Side-chain swaps in a nanobody against ribosomal protein bL17

The target was large ribosomal subunit protein bL17: MSYIQKQGKNTAWKIALLRNLTTELIIHEKLEITEARAKELRRHFDHMVTLAKKGDVHSRRQAAAWLRHIDVSEKENALQKLFTKLAKKFKTRNGGYTRILKLDNRRGDNAPMCIIELV

The starting nanobody, numbered sequentially rather than by an antibody scheme, was: QLQLVESGGGLVQAGGSLRLSCTASGSKLLMGWFRQGPGKEREFVAVISWRGGRTYYVDSVKGRFTISRDNAKNTLYLQMNSLKSEDTAVYYCAALIKIRGDYFDYWGKGTRVTVSS

A model of the two together, with the target as the first chain:
Amino acid sequence: MSYIQKQGKNTAWKIALLRNLTTELIIHEKLEITEARAKELRRHFDHMVTLAKKGDVHSRRQAAAWLRHIDVSEKENALQKLFTKLAKKFKTRNGGYTRILKLDNRRGDNAPMCIIELV
Amino acid sequence: QLQLVESGGGLVQAGGSLRLSCTASGSKLLMGWFRQGPGKEREFVAVISWRGGRTYYVDSVKGRFTISRDNAKNTLYLQMNSLKSEDTAVYYCAALIKIRGDYFDYWGKGTRVTVSS
């Protein structure tokens, strides 16, 4: 049963966005986005790091399932980086894998903007 | 300045087919189709990831509608087969486009599809 059908007409759009932002954060380690999106993204990114630190086949399959909304080559690059470089980077840290730095509001719609980056 | 340009709407008999298209420039993450029927709120129809081509559909159109894109032409398509009167709506092209590290929703003006019985 699709998660999309339970959460209204824009849920597929939002989930696809979050999956792609998760992949982009893994690859680029820094994004400039709205504060609301950064808070949601942080939850998903922290979960990905938790899976990477466990490192077993089940955890890798879970991570791969979340990251599949991106181009196959980028997904494999992000998945590899997550389970090698990022797992090593965060080996001794328990949570708090990102920082959110507020920026001025975006012109036009006055959205609260921030930078989300790896610690 | 980004512009979404839709085309392909029209009048068609039930059981017929239409192909919608939409052009959009810029750094696209996702493109998709939404629709608004008479007296209804806008609803999701289909979405495609721009680079990878992964697709998702609302259940009511699965097997009948196909979303696709041509990256070189910056064009999104919706092939609509086996049309039903319930598919009558204004169809909107939508895009999530990256500007300065964030994604913005852009919407077309819509193209009307009318399915007669």

All structures and binding effects below are model predictions, so experiments might tell a different story.

The first mutant, F104P, was a poorer predicted binder than the start. Phe104, in the nanobody's CDR3 loop, had rested against target Arg106, and with proline the complex could not be modelled with confidence. Losing the aromatic face may have mattered, as may proline's constraint on the backbone.

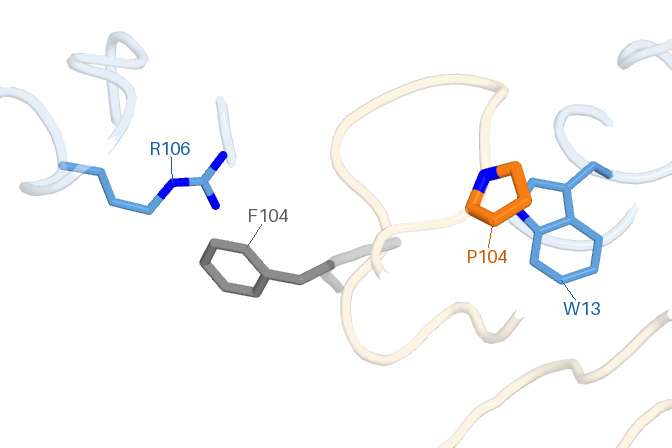
F104P overlaid on the starting pose, with the old side chain in gray, the new one in orange and target Trp13 and Arg106 in blue. Each close-up shows one of several predicted models, with close polar atoms joined by dashes; the discussion ignores those that don't recur across predictions.

I99S was predicted to destabilize the complex, so the start remained the incumbent, the best design so far. Ile99 in CDR3 had no consistent contact with the target, yet the serine version had no reliable binding mode. The contacts did not explain this result.

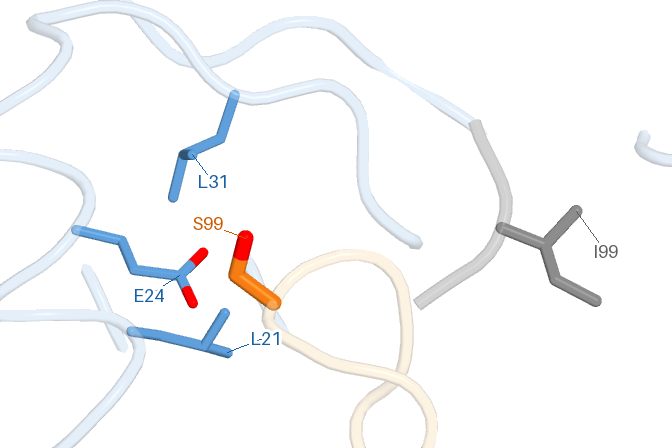
I99S superimposed on the starting pose, with target Leu21, Glu24 and Leu31.

L96K made a poorer predicted binder. Leu96, near the beginning of CDR3, had packed against target Trp13 and Leu17, whereas the lysine mutant could not be placed with confidence. That greasy patch probably offered little to compensate a polar group for giving up its water.

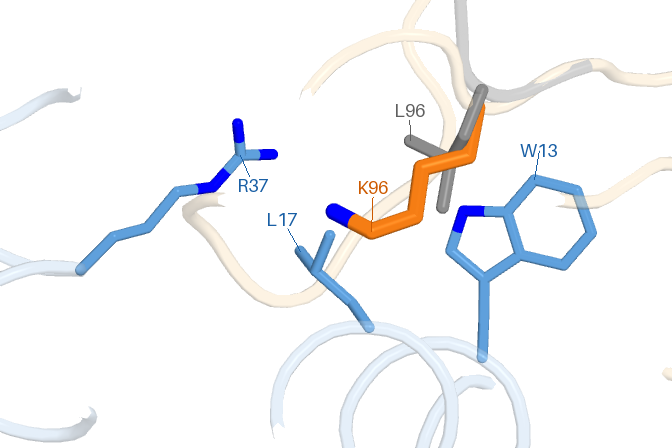
L96K laid over the starting pose, beside target Trp13, Leu17 and Arg37.

With G52L, in CDR2, the predicted complex was less stable. Gly52 had no regular partner on the target, and leucine left the docking uncertain. Glycine needs little room and allows unusual backbone angles, either of which this loop may have depended on.

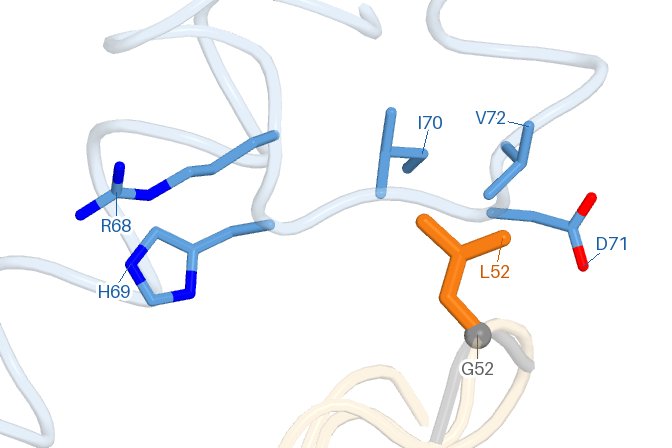
G52L on the starting pose, alongside target residues Arg68 through Val72.

The CDR1 swap L30Y gave a poorer predicted binder than the incumbent. Leu30 had sat against target Trp13 and Ala16, and no convincing arrangement emerged for tyrosine. Its longer, rigid ring may have been a bad fit so close to the target helix.

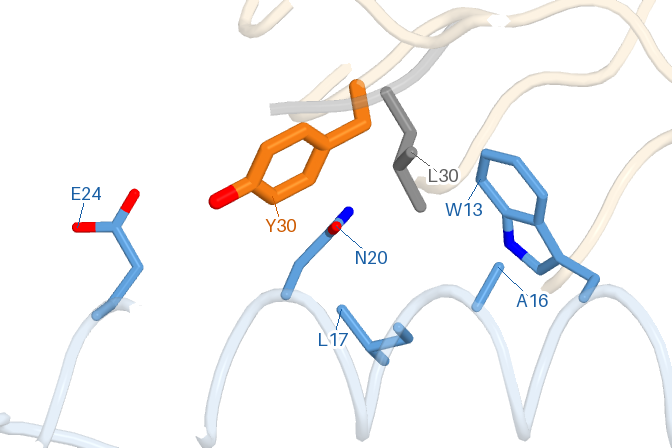
L30Y with target Trp13, Ala16, Leu17 and Asn20.

R54Y, in CDR2, was predicted to destabilize the complex. Arg54 had only grazed target Arg68, so removing a like charge might have seemed harmless, but the tyrosine mutant had no dependable pose. So faint a contact offered no clear explanation.

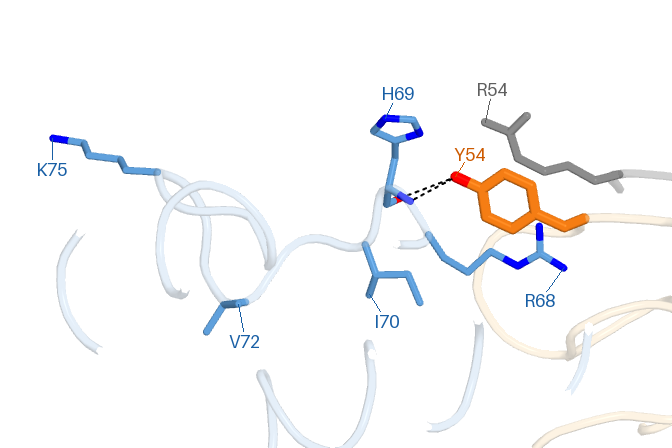
R54Y with target Arg68, His69 and Ile70.

R100E reversed a charge in CDR3 and produced a poorer predicted binder. Arg100 had made no lasting contact with the target, and the glutamate version could not be docked reliably. A longer-range electrostatic effect was possible, but no direct interaction accounted for the loss.

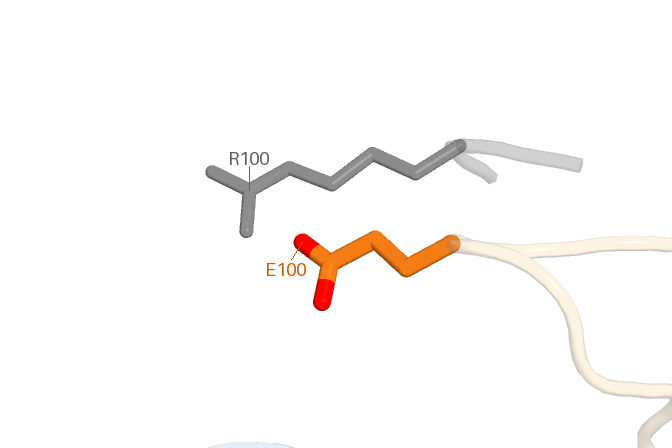
R100E, with no target residue near enough to be drawn.

L96N destabilized the modelled complex. Where leucine had covered target Trp13 and Leu17, asparagine gave no well-defined interface. Since asparagine is neutral and close to leucine in size, this suggested that the trouble with lysine had involved lost hydrophobic packing as well as any cost of charge or length.

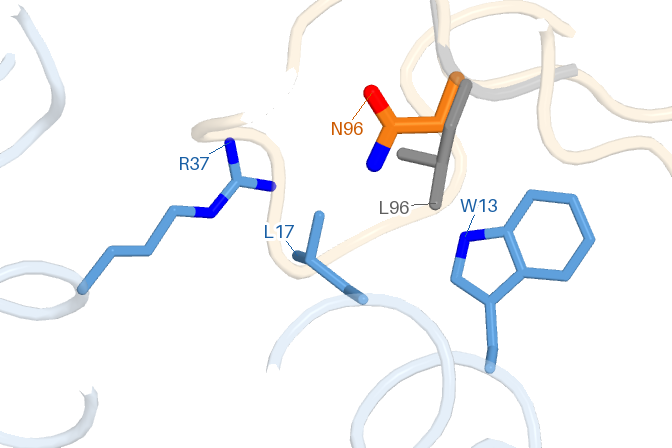
L96N overlaid on the starting pose, with target Trp13, Leu17 and Arg37.

Y103F was a poorer predicted binder as well. Tyr103 in CDR3 had packed against target Leu17, Leu21 and Glu24, with a hydrogen bond to Glu24 and a backbone hydrogen bond to Arg37. Phenylalanine lacks only the hydroxyl, yet the binding mode became uncertain, which pointed to the importance of the bond to Glu24.

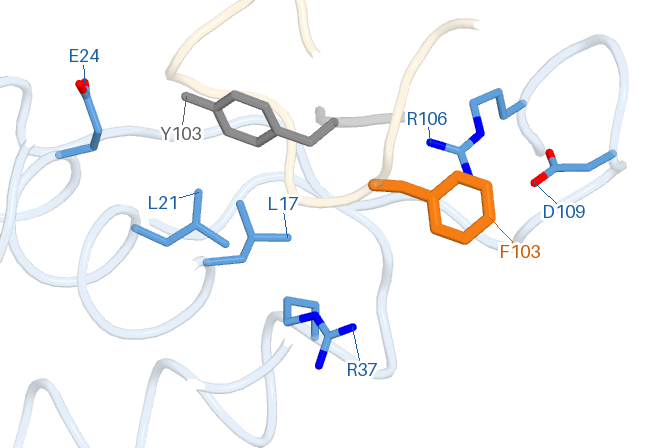
Y103F among target Leu17, Leu21, Glu24 and Arg37.

D102A was a far better predicted binder and became the incumbent. Asp102 in CDR3 had touched target Ile33 and formed salt bridges with Arg37 and Arg106, while Ala102 lay against target Glu32 in a shifted pose. Nanobody Tyr103 gained packing on target Leu31 and a backbone-to-backbone hydrogen bond with Glu32. Nanobody Leu29 moved from target Leu17 and Asn20 to Glu24, which lost its salt bridge to nanobody Lys98.

A plausible reading was that the small, neutral side chain let CDR3 settle along the target strand, where aspartate would have been repelled by Glu32. Exposed salt bridges often contribute little, so giving them up can be a good trade.

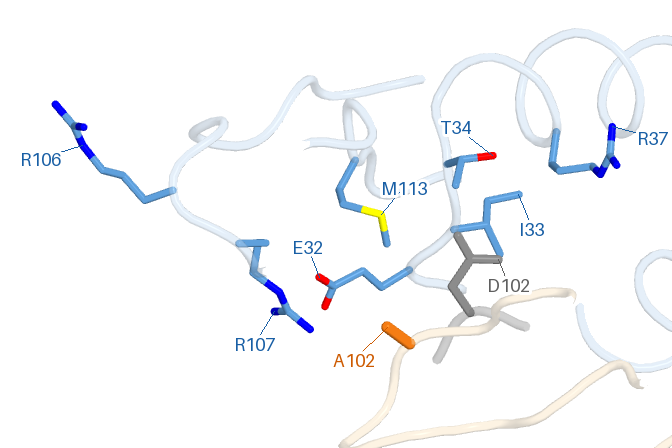
D102A with target Glu32, Ile33, Arg37 and Arg106.

G52M, made on top of D102A, was predicted to destabilize the complex severely. Nanobody Gly52 had just brushed target Asp71, and with methionine no trustworthy pose remained. Together with the leucine result, this suggested that the position had little tolerance for bulk, even from a flexible side chain.

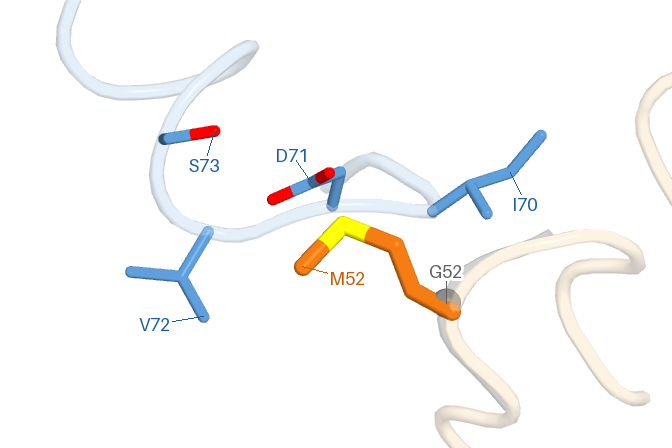
G52M superimposed on the incumbent's pose, beside target Ile70, Asp71, Val72 and Ser73.

A94S left predicted binding about the same and was not carried forward. Ala94, at the base of CDR3, had packed against target Trp13, which serine scarcely reached. As the pose shifted, nanobody Leu29 picked up target Asn20 and Leu21, and nanobody Phe44 picked up Trp13. In exchange, the nanobody lost Arg51's salt bridge to target Glu74, Tyr103's packing on Glu24 and Asp105's hydrogen bond to Trp13. The gains and losses apparently cancelled.

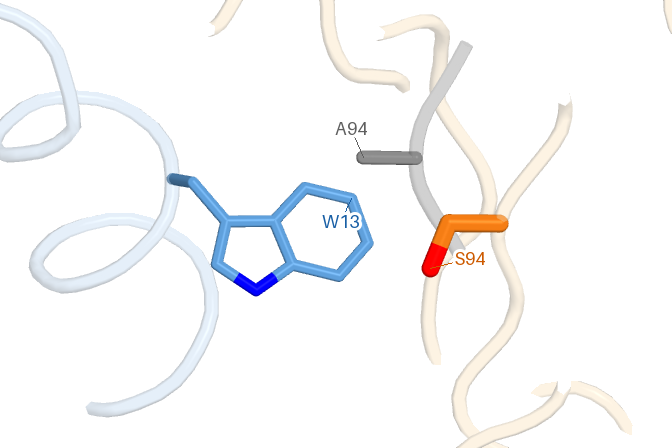
A94S next to target Trp13.

Y103G yielded a much poorer predicted binder. In the incumbent, Tyr103 had contacted target Leu21, Glu24, Leu31 and Ile33, hydrogen bonded to Glu24 and paired its backbone with that of Glu32. The glycine mutant found no clear placement, probably because it lacked both the hydroxyl and the ring that had spanned the target's helix and strand.

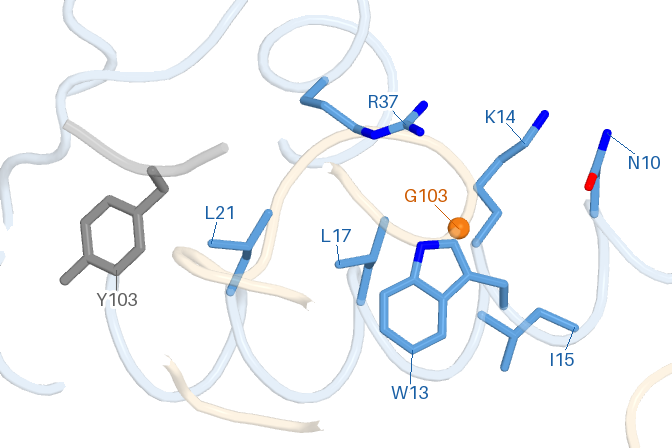
L21-side view of Y103G laid over the incumbent's pose, with target Trp13, Leu17, Leu21 and Arg37.

The prediction for L96D was a greatly destabilized complex. Nanobody Leu96 had by now come to rest on target Leu17 and Leu21, and aspartate left the interface unresolved. Positive, neutral polar and negative replacements had all fared badly here, consistent with a need for a hydrophobic side chain in either pose.

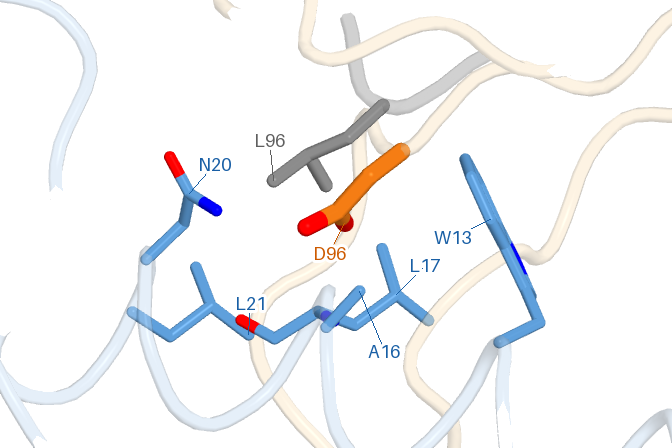
L96D on the incumbent's pose, with target Trp13, Leu17 and Leu21.

S49D was predicted to stabilize the complex, and it joined D102A in the incumbent. Ser49, at the start of CDR2, had leaned on target Ile70, whereas aspartate formed a salt bridge with target Arg68. The pose shifted again. Nanobody Arg51 left target Glu74 for a salt bridge with Glu24 and a hydrogen bond to Asn20, and nanobody Leu29 regained contact with Asn20. Meanwhile nanobody Asp105 lost its packing and hydrogen bond with target Trp13. The new charge pair likely helped, though its effect could not be separated from the rearrangement around it.

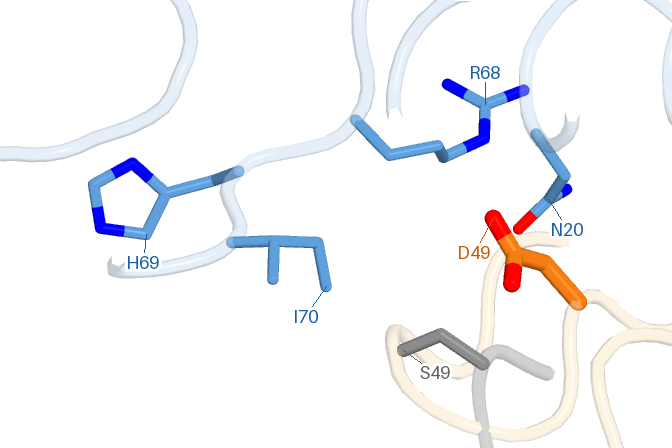
S49D with target Asn20, Arg68, His69 and Ile70.

G32V was a far poorer predicted binder than the incumbent and was dropped. Gly32, in the framework strand after CDR1, had made only glancing contact with target Trp13. Valine packed against that ring, but nanobody Val47 lost its own contact with it, Leu29 came off target Asn20, and a salt bridge from Lys98 to target Glu24 was lost. The extra bulk probably took up room the tryptophan needed to seat properly.

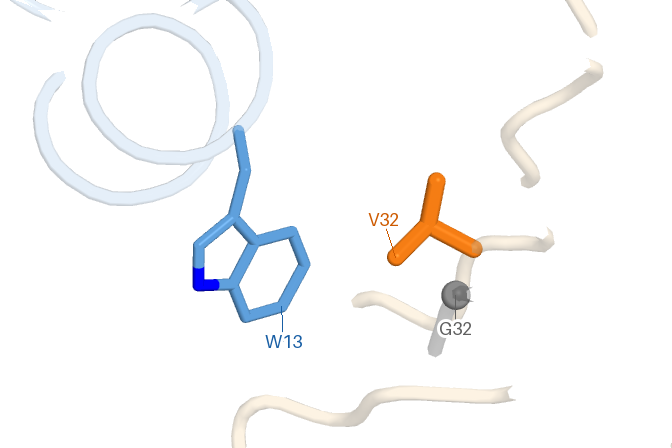
G32V next to target Trp13.

The best design overall was S49D+D102A, a far better predicted binder than the start, with a confidently modelled interface: QLQLVESGGGLVQAGGSLRLSCTASGSKLLMGWFRQGPGKEREFVAVIDWRGGRTYYVDSVKGRFTISRDNAKNTLYLQMNSLKSEDTAVYYCAALIKIRGAYFDYWGKGTRVTVSS

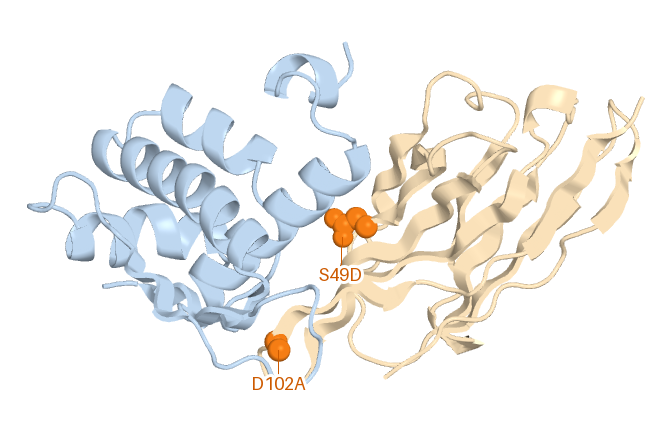
The whole final complex, with the target in pale blue, the nanobody in pale orange and the S49D+D102A side chains as orange spheres.

Taken together, the predictions favored a hydrophobic cradle for target Trp13, built from nanobody Leu30, Phe34, Phe44, Val47 and Ala94, with Gly32 leaving room for the ring and Leu96 covering target Leu17 and Leu21. In CDR3 they favored a small, neutral residue at 102, tyrosine with its hydroxyl at 103, and Phe104 against target Met113. The backbones of nanobody Gly101 and Tyr103 paired with target Glu32. Around this core, charges were matched, with nanobody Asp49 facing target Arg68, and nanobody Arg51 and Lys98 facing target Glu24.

The swaps to avoid in the nanobody, by these predictions, were polar residues at 96, added bulk at 30, 32 or 52, any trimming of Tyr103, and proline at 104. Arg54, Ile99 and Arg100 were also preferred over the replacements tried, despite having little direct contact with the target.